# Designing a minibinder against a putative quinol monooxygenase

How can a protein cover a surface where acidic side chains lie among leucines and aromatic rings? Burying nonpolar groups is generally favorable, but stripping water from a charge is costly unless it finds a partner. This is the problem posed by a site of helices and adjoining strands on a putative quinol monooxygenase from Asaia. Every structure and binding outcome here is computed, not measured.

Target sequence: MRKRSDSGPSPKRRIFLSAKSCVSAIVTVADDHHSACCTLLRDIAVLARQDAGCLRFVVYEDRENRGRFAINEEWEDEVSLQHHLETDHVLKVFDEIGKLGGKIENMWCAIVE

Starting binder: QESAADLDDMTMEEVFKLFKEVREKVVDDEDEAELMELAQSFMRILRQFREKLERERKEGNEEERERFERRFQSRMQYLLFRMRRFLRRLQNQ

Modelled complex:
């Protein structure tokens, strides 16, 4: 790669930084904490959709396992997702789920095309 | 040993070692900027962790403190994922 202005190449490094970042997460709480967790996840979904770079944030409830939820997210790039994870509202939700004895399992995903 | 660790397989010591390894391989401005952003994110997470841990210790709930540390380490999982991908890309150059 020579000068940036010559052939107008798009460096691979810029593409990596701006590539969409996806998350598939499972949150699990005890059966008797189901309602509290629903409220927490509903509230974070509202706030997350306002975070810069959020393209999608959807919460699903497992119909056969009370207290188990799936969260699927799409972000414009890695930095947007990183900043989201560092916000006060995400940190607070992690704390509140932890107080319920909950578990959060994350998969850092790419879209299969 | 491994069962007592509340962190994933990559400890704080291994995170610092990874940063040193990556820094040695970085040679251009774009990679340096990416490394700097990753380092800034790490330092922010560390500061939040230290502040929260200090507060929890003063309030005397050891079991809740341990659960908080595990949760905080989970938040670092994305940063670790990003660093591993970055290092792998640099090694393939």
């Amino acid at each position: 790669m020579r000068k940036r202005s010559d052939s107008g190449p798009s460096p691979k490094r810029r593409i990596f930084l701006s590539a969409k970042s996806c998350v598939s997460a499972i949150v699990t709480v005890a059966d008797d904490h189901h309602s509290a967790c629903c409220t927490l996840l509903r509230d974070i979904a509202v706030l997350a959709r306002q975070d810069a770079g959020c393209l999608r944030f959807v919460v699903y409830e497992d119909r056969e396992n009370r207290g188990r939820f799936a969260i699927n997210e799409e972000w414009e790039d890695e930095v947007s997702l990183q900043h989201h994870l560092e916000t006060d509202h995400v940190l607070k939700v992690f704390d509140e789920i932890g107080k319920l004895g909950g578990k959060i399992e994350n998969m850092w995903c790419a879209i299969v095309e | 040993q491994e069962s007592a660790a509340d962190l994933d397989d990559m400890t704080m010591e291994e995170v610092f070692k990874l940063f040193k390894e990556v820094r040695e391989k970085v040679v251009d401005d774009e990679d340096e900027a990416e490394l700097m952003e990753l380092a800034q994110s790490f330092m922010r997470i560390l500061r939040q962790f230290r502040e929260k841990l200090e507060r929890e210790r003063k309030e005397g709930n050891e079991e809740e403190r341990e659960r908080f540390e595990r949760r905080f380490q989970s938040r670092m999982q994305y940063l670790l994922f990003r660093m591993r991908r970055f290092l792998r890309r640099l090694q393939n150059q």

The 93-residue minibinder meets the target mainly through its second and third helices. Each mutant is made from, and compared with, the incumbent, the best design up to that point.

## 1. D31Y/E37I

In the binder's second helix, Asp31 has no lasting target contact, while Glu37 rests against target Val79. The mutant is predicted to perform far worse than the incumbent. No reliable bound arrangement emerges, so although isoleucine might seem a natural partner for valine, neither edit can be judged separately.

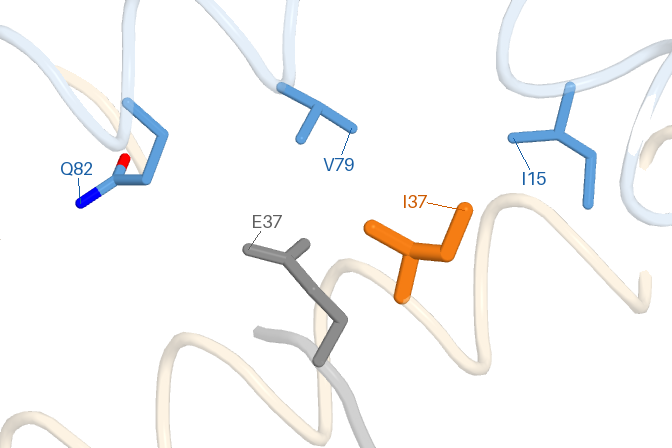
E37I near target Ile15, Val79 and Gln82, with the old side chain gray, the new one orange and target residues blue. The close-ups each come from a single predicted structure, whose polar contacts are dashed; the discussion ignores those that don't recur across predictions.

## 2. S41E/Y78F

Binder Ser41 touches target Gln82, and Tyr78, in the third helix, nestles among target Glu78, Leu81, Gln82, Leu85 and Trp108. With these edits, predicted binding appears greatly diminished. The complex becomes too uncertain to interpret. Either an added acid near target Glu86 or the lost tyrosine hydroxyl could be responsible.

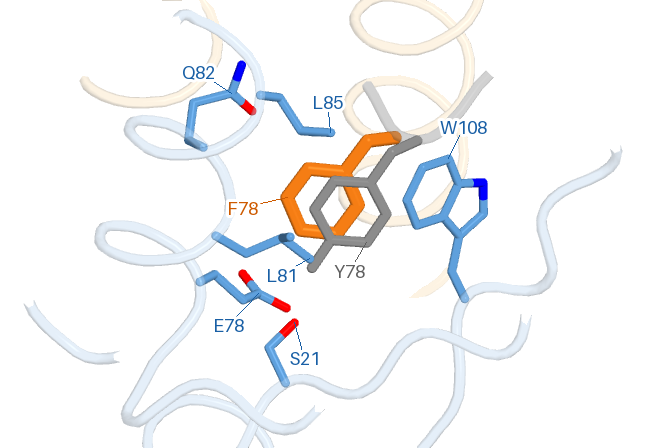
Y78F with target Ser21, Glu78, Leu81, Gln82, Leu85 and Trp108.

## 3. Q77L

Binder Gln77, in the third helix, only grazes target Asn106 and Trp108. For this binder, Q77L is predicted to be binding-neutral. Leucine still just brushes Trp108, probably burying too little surface to matter. Binder Arg89 also leaves target Phe16.

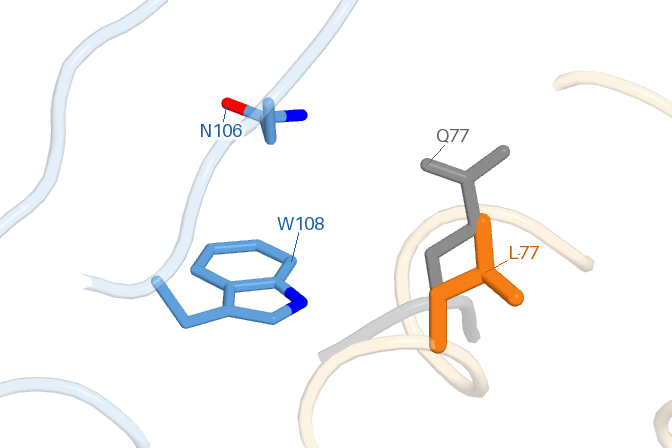
Q77L beside target Asn106 and Trp108.

## 4. S41D

This edit changes only binder Ser41, the neighbor of target Gln82. The computed outcome, relative to the incumbent, is a large loss. The binder finds no convincing placement. Aspartate adds bulk and negative charge near target Glu86, suggesting that the serine edit could have sufficed to undermine mutant 2.

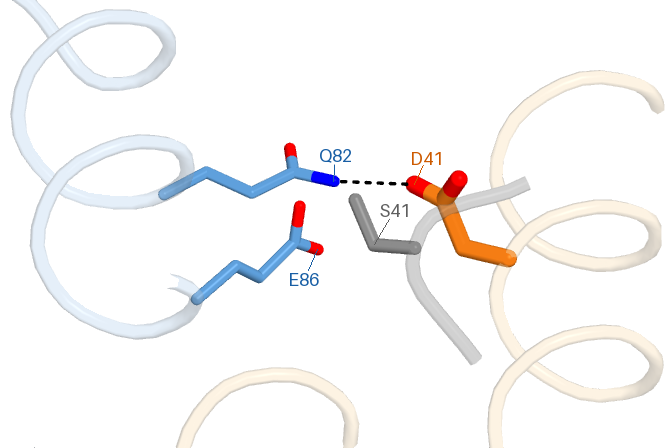
S41D near target Gln82 and Glu86.

## 5. F81A

The ring of binder Phe81, in the third helix, lies against target Trp108. The variant is predicted to perform on par with the incumbent. Alanine keeps that contact, though binder Arg89 again leaves target Phe16. An aromatic pair can look essential, yet this ring seems dispensable.

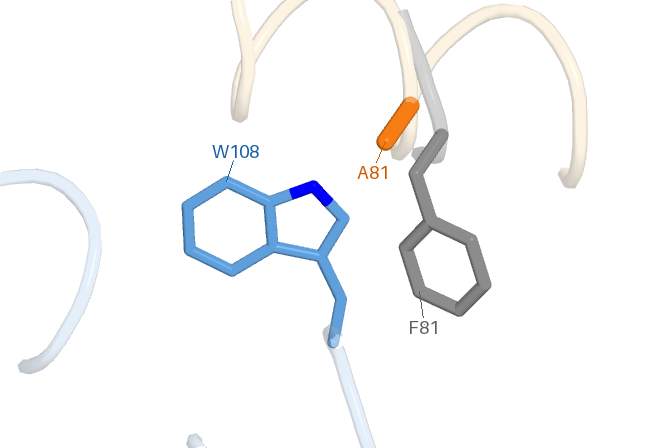
F81A beside target Trp108.

## 6. E37K

Here the charge is reversed at binder Glu37, which leans on target Val79. With E37K, modelled binding appears sharply diminished. No dependable complex is available to explain why, but a positive charge evidently does not suit every position facing this acidic site.

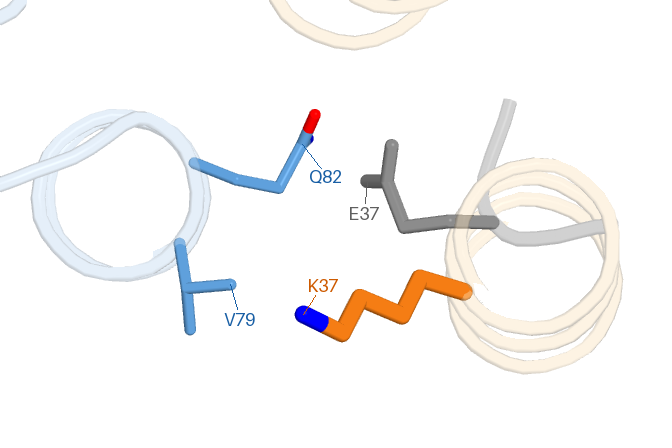
E37K near target Val79 and Gln82.

## 7. Q77E

Binder Gln77, in marginal contact with target Asn106 and Trp108, becomes an acid of similar shape. This edit is predicted to be binding-neutral. Glutamate skims Trp108, and binder Arg44 settles against its salt-bridge partner, target Glu86. Tolerance of both leucine and glutamate suggests a loosely constrained position.

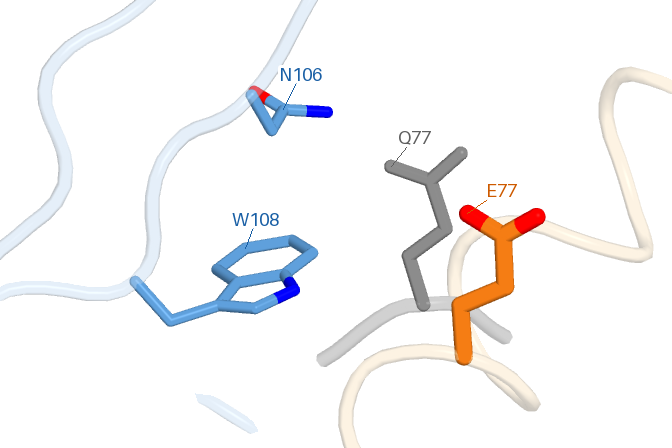
Q77E beside target Asn106 and Trp108.

## 8. R75I/R85L

In the binder's third helix, Arg75 touches target Leu91, and Arg85 forms a salt bridge with target Glu78. The predicted outcome against the incumbent is a heavy loss. The binding geometry is left unresolved. Leucine cannot make the salt bridge, and β-branched isoleucine is less favorable in a helix, but their effects cannot be separated.

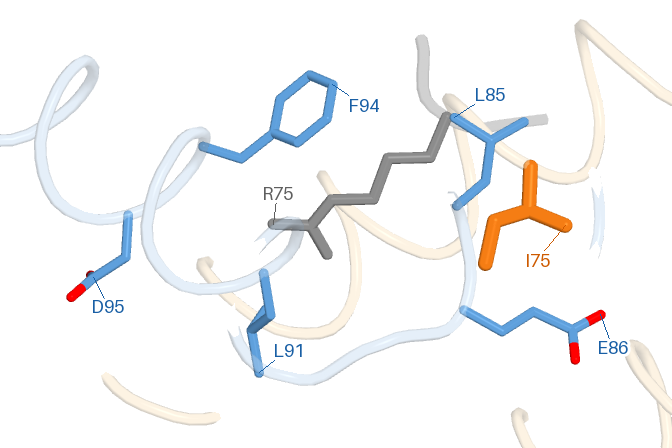
R75I with target Leu85, Glu86, Leu91, Phe94 and Asp95.

## 9. F68H/R82Q

Also in the third helix, binder Phe68 has no persistent target contact, whereas Arg82 lies against target Glu78, pairs with its charge and hydrogen-bonds to target Gln82. The mutant is computed to perform much worse than the incumbent. It yields no trustworthy complex. Losing the salt bridge is a plausible cause, though replacing Phe68 might disturb the binder's own fold.

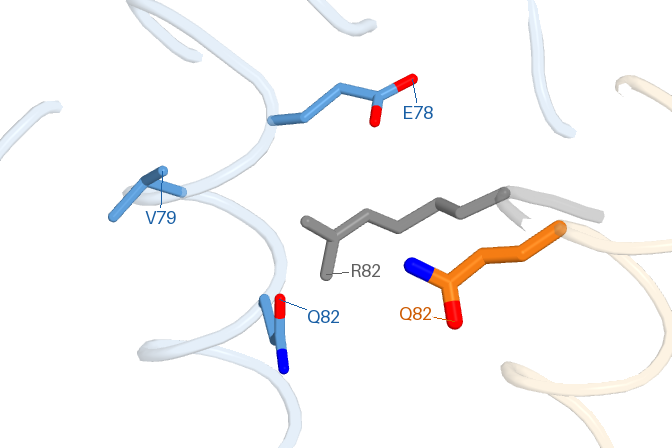
R82Q near target Glu78, Val79 and Gln82.

## 10. R67S/R70F

Earlier in the third helix, binder Arg67 grazes target Gly98, and Arg70 has no stable partner on the target. With these edits, predicted binding appears enhanced, and this mutant becomes the incumbent.

Ser67 hydrogen-bonds to the backbone of target Asp95, while Phe70 lies against target Lys103 and Ile104. Trading flexible, little-used arginines for a short hydrogen-bond donor and a nonpolar ring probably improves the fit, although neither edit can take the credit alone.

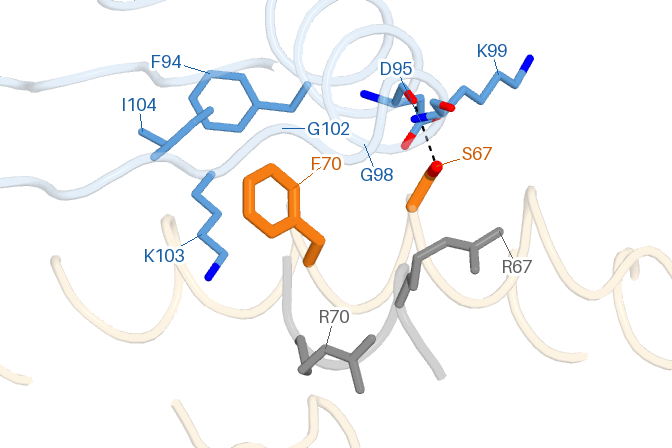
R67S/R70F with target Phe94, Asp95, Gly98, Lys103 and Ile104.

## 11. R75Q

In the new incumbent, binder Arg75 hydrogen-bonds to the backbone of target Leu85 and touches target Glu86. For this binder, R75Q is predicted to help binding greatly, and it is carried forward alongside R67S/R70F.

Gln75 sits against target Leu91 and Phe94, and binder Gln48 now reaches Leu91 too. A shorter, neutral side chain probably lets this nonpolar patch be covered without burying a charge. Isoleucine is also neutral, but mutant 8 included R85L and cannot settle how it would fare alone.

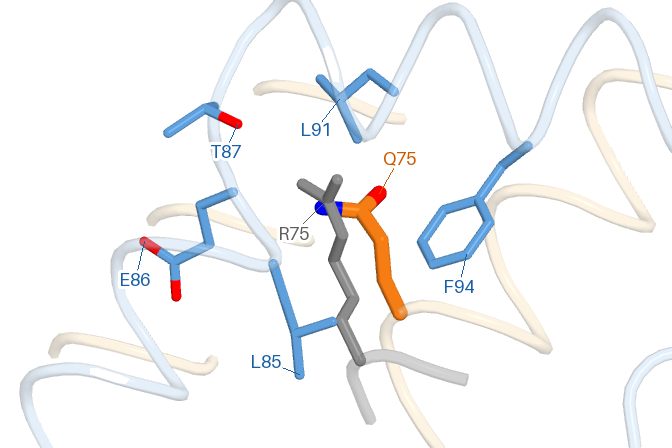
R75Q with target Leu85, Glu86, Thr87, Leu91 and Phe94.

## 12. L7Q

Binder Leu7 lies in the first helix, without sustained target contact. The predicted outcome, compared with the incumbent, is a wash. Glutamine makes no contact either, as suits a position away from the interface.

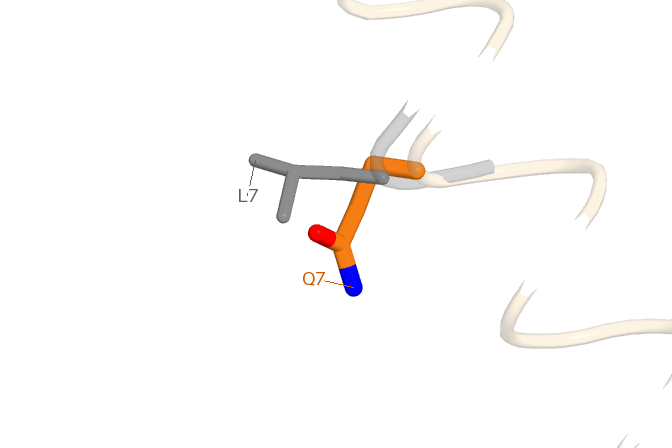
L7Q, with no target residue close enough to draw.

## 13. S74A

Binder Ser74, in the third helix, abuts target Phe94. The variant is predicted to perform far worse than the incumbent.

Alanine still meets Phe94, but contacts change elsewhere: binder Glu37 trades target Val79 for a hydrogen bond to target Gln82, which loses its contact with binder Ser41. The hydroxyl may help position the helices, though the local contacts do not explain so large an effect.

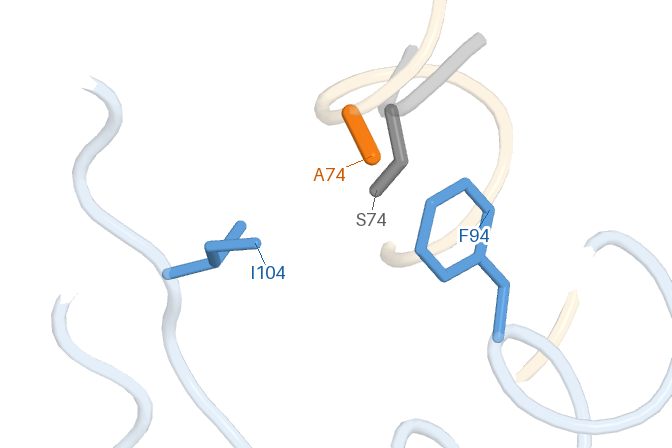
S74A near target Phe94 and Ile104.

## 14. N92S

Binder Asn92, at the end of the third helix, has no regular target contact. With N92S, computed binding appears unaffected. Serine likewise stays clear of the target, so this polar exchange probably changes little.

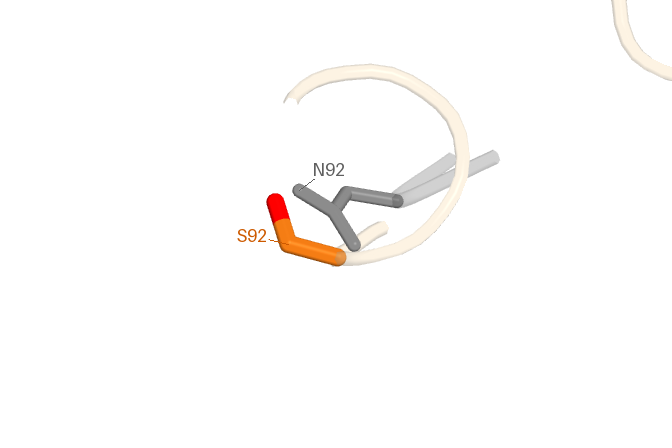
N92S, with no target residue within drawing range.

## 15. E37H/F70Y

Binder Glu37 touches target Val79, and Phe70 by now sits among target Phe94, Ile97, Gly98 and Ile104. Together, these edits are predicted to hinder binding severely.

His37 holds no target contact, and Tyr70 only skims target Ile104 and Glu105. Binder Lys52, Gln75 and Gln77 also lose their respective contacts with target Asp95, Leu91 and Asn106. The nonpolar hollow may reject a hydroxyl, but every mutant that replaces Glu37 has scored poorly, so the blame remains open.

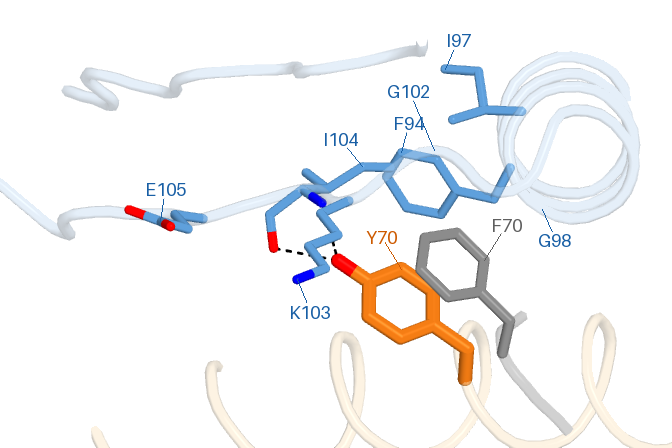
F70Y with target Phe94, Ile97, Gly98, Ile104 and Glu105.

## 16. S41K/Y78F

Binder Ser41 adjoins target Gln82, while Tyr78 contacts target Glu78, Leu81, Gln82, Leu85 and Trp108. The modelled outcome against the incumbent is a large loss.

Phe78 keeps the tyrosine's neighbors, and Lys41 retains target Gln82 while gaining a salt bridge to target Glu86. However, the binder shifts, pulling its Glu37 off target Val79 and loosening its Arg44 from Glu86. That displacement may cost more than the new bridge provides.

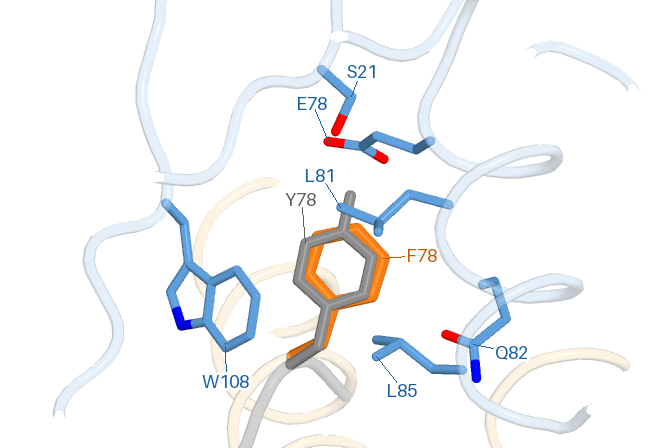
Y78F among target Ser21, Glu78, Leu81, Gln82, Leu85 and Trp108.

## 17. S41K

Lysine again replaces binder Ser41, beside target Gln82, this time with the binder's Tyr78 intact. The variant is predicted to perform far worse than the incumbent.

Lys41 pairs with target Glu86, the binder shifts, and its Glu37 and Arg44 lose the same contacts. S41K therefore suffices for the predicted loss, leaving Y78F's own effect unknown. Since acids also fare badly here, this position probably needs a small, uncharged residue.

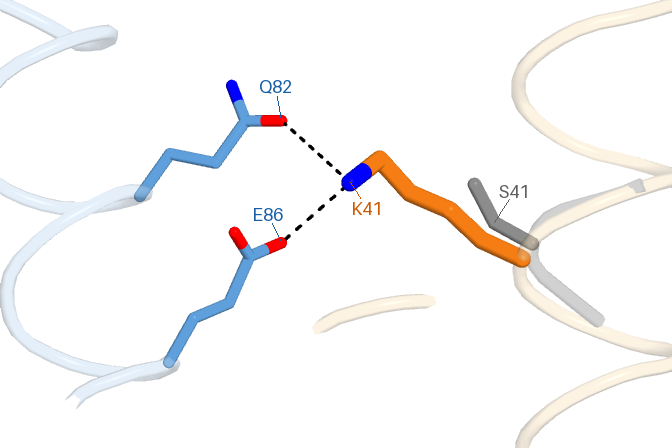
S41K near target Gln82 and Glu86, with the old binder overlaid on the new pose.

## The final design and what this target wants

The best design is mutant 11, carrying R67S/R70F/R75Q. Its interface is modelled with confidence, and it is predicted to bind far better than the starting binder.

Final binder: QESAADLDDMTMEEVFKLFKEVREKVVDDEDEAELMELAQSFMRILRQFREKLERERKEGNEEERESFEFRFQSQMQYLLFRMRRFLRRLQNQ

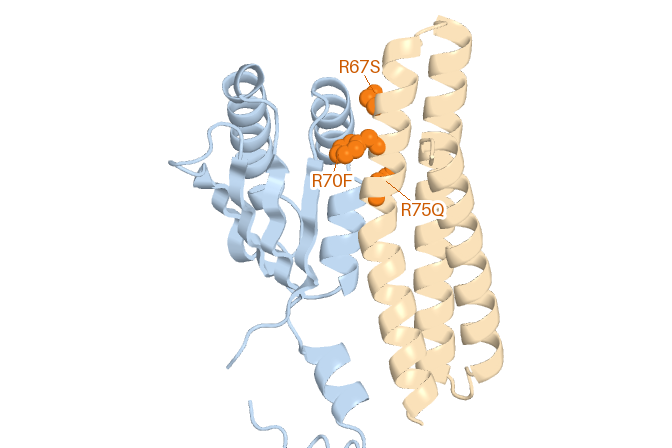
The final complex, with the target pale blue, the binder pale orange and side chains that differ from the start as orange spheres.

The predictions favor uncharged side chains over the target's nonpolar patch around Leu91, Phe94 and Ile104: on the binder, phenylalanine at 70, serine at 74 and glutamine at 75. Ser67 accompanies Phe70, although its hydrogen bond is absent from the final interface. Binder Tyr78 anchors a neighboring patch spanning target Leu81, Leu85 and Trp108.

The target's acids are met by basic residues in the favored model. Binder Arg82 and Arg85 pair with target Glu78, binder Arg44 with target Glu86, and binder Lys52 and Arg71 with target Asp95. None of these is tested alone.

Binder positions 7, 77, 81 and 92 tolerate the edits tried. The predictions argue for keeping the binder's Glu37 and the hydroxyl of its Ser74, and against a larger, charged residue at position 41, even one that makes a new salt bridge.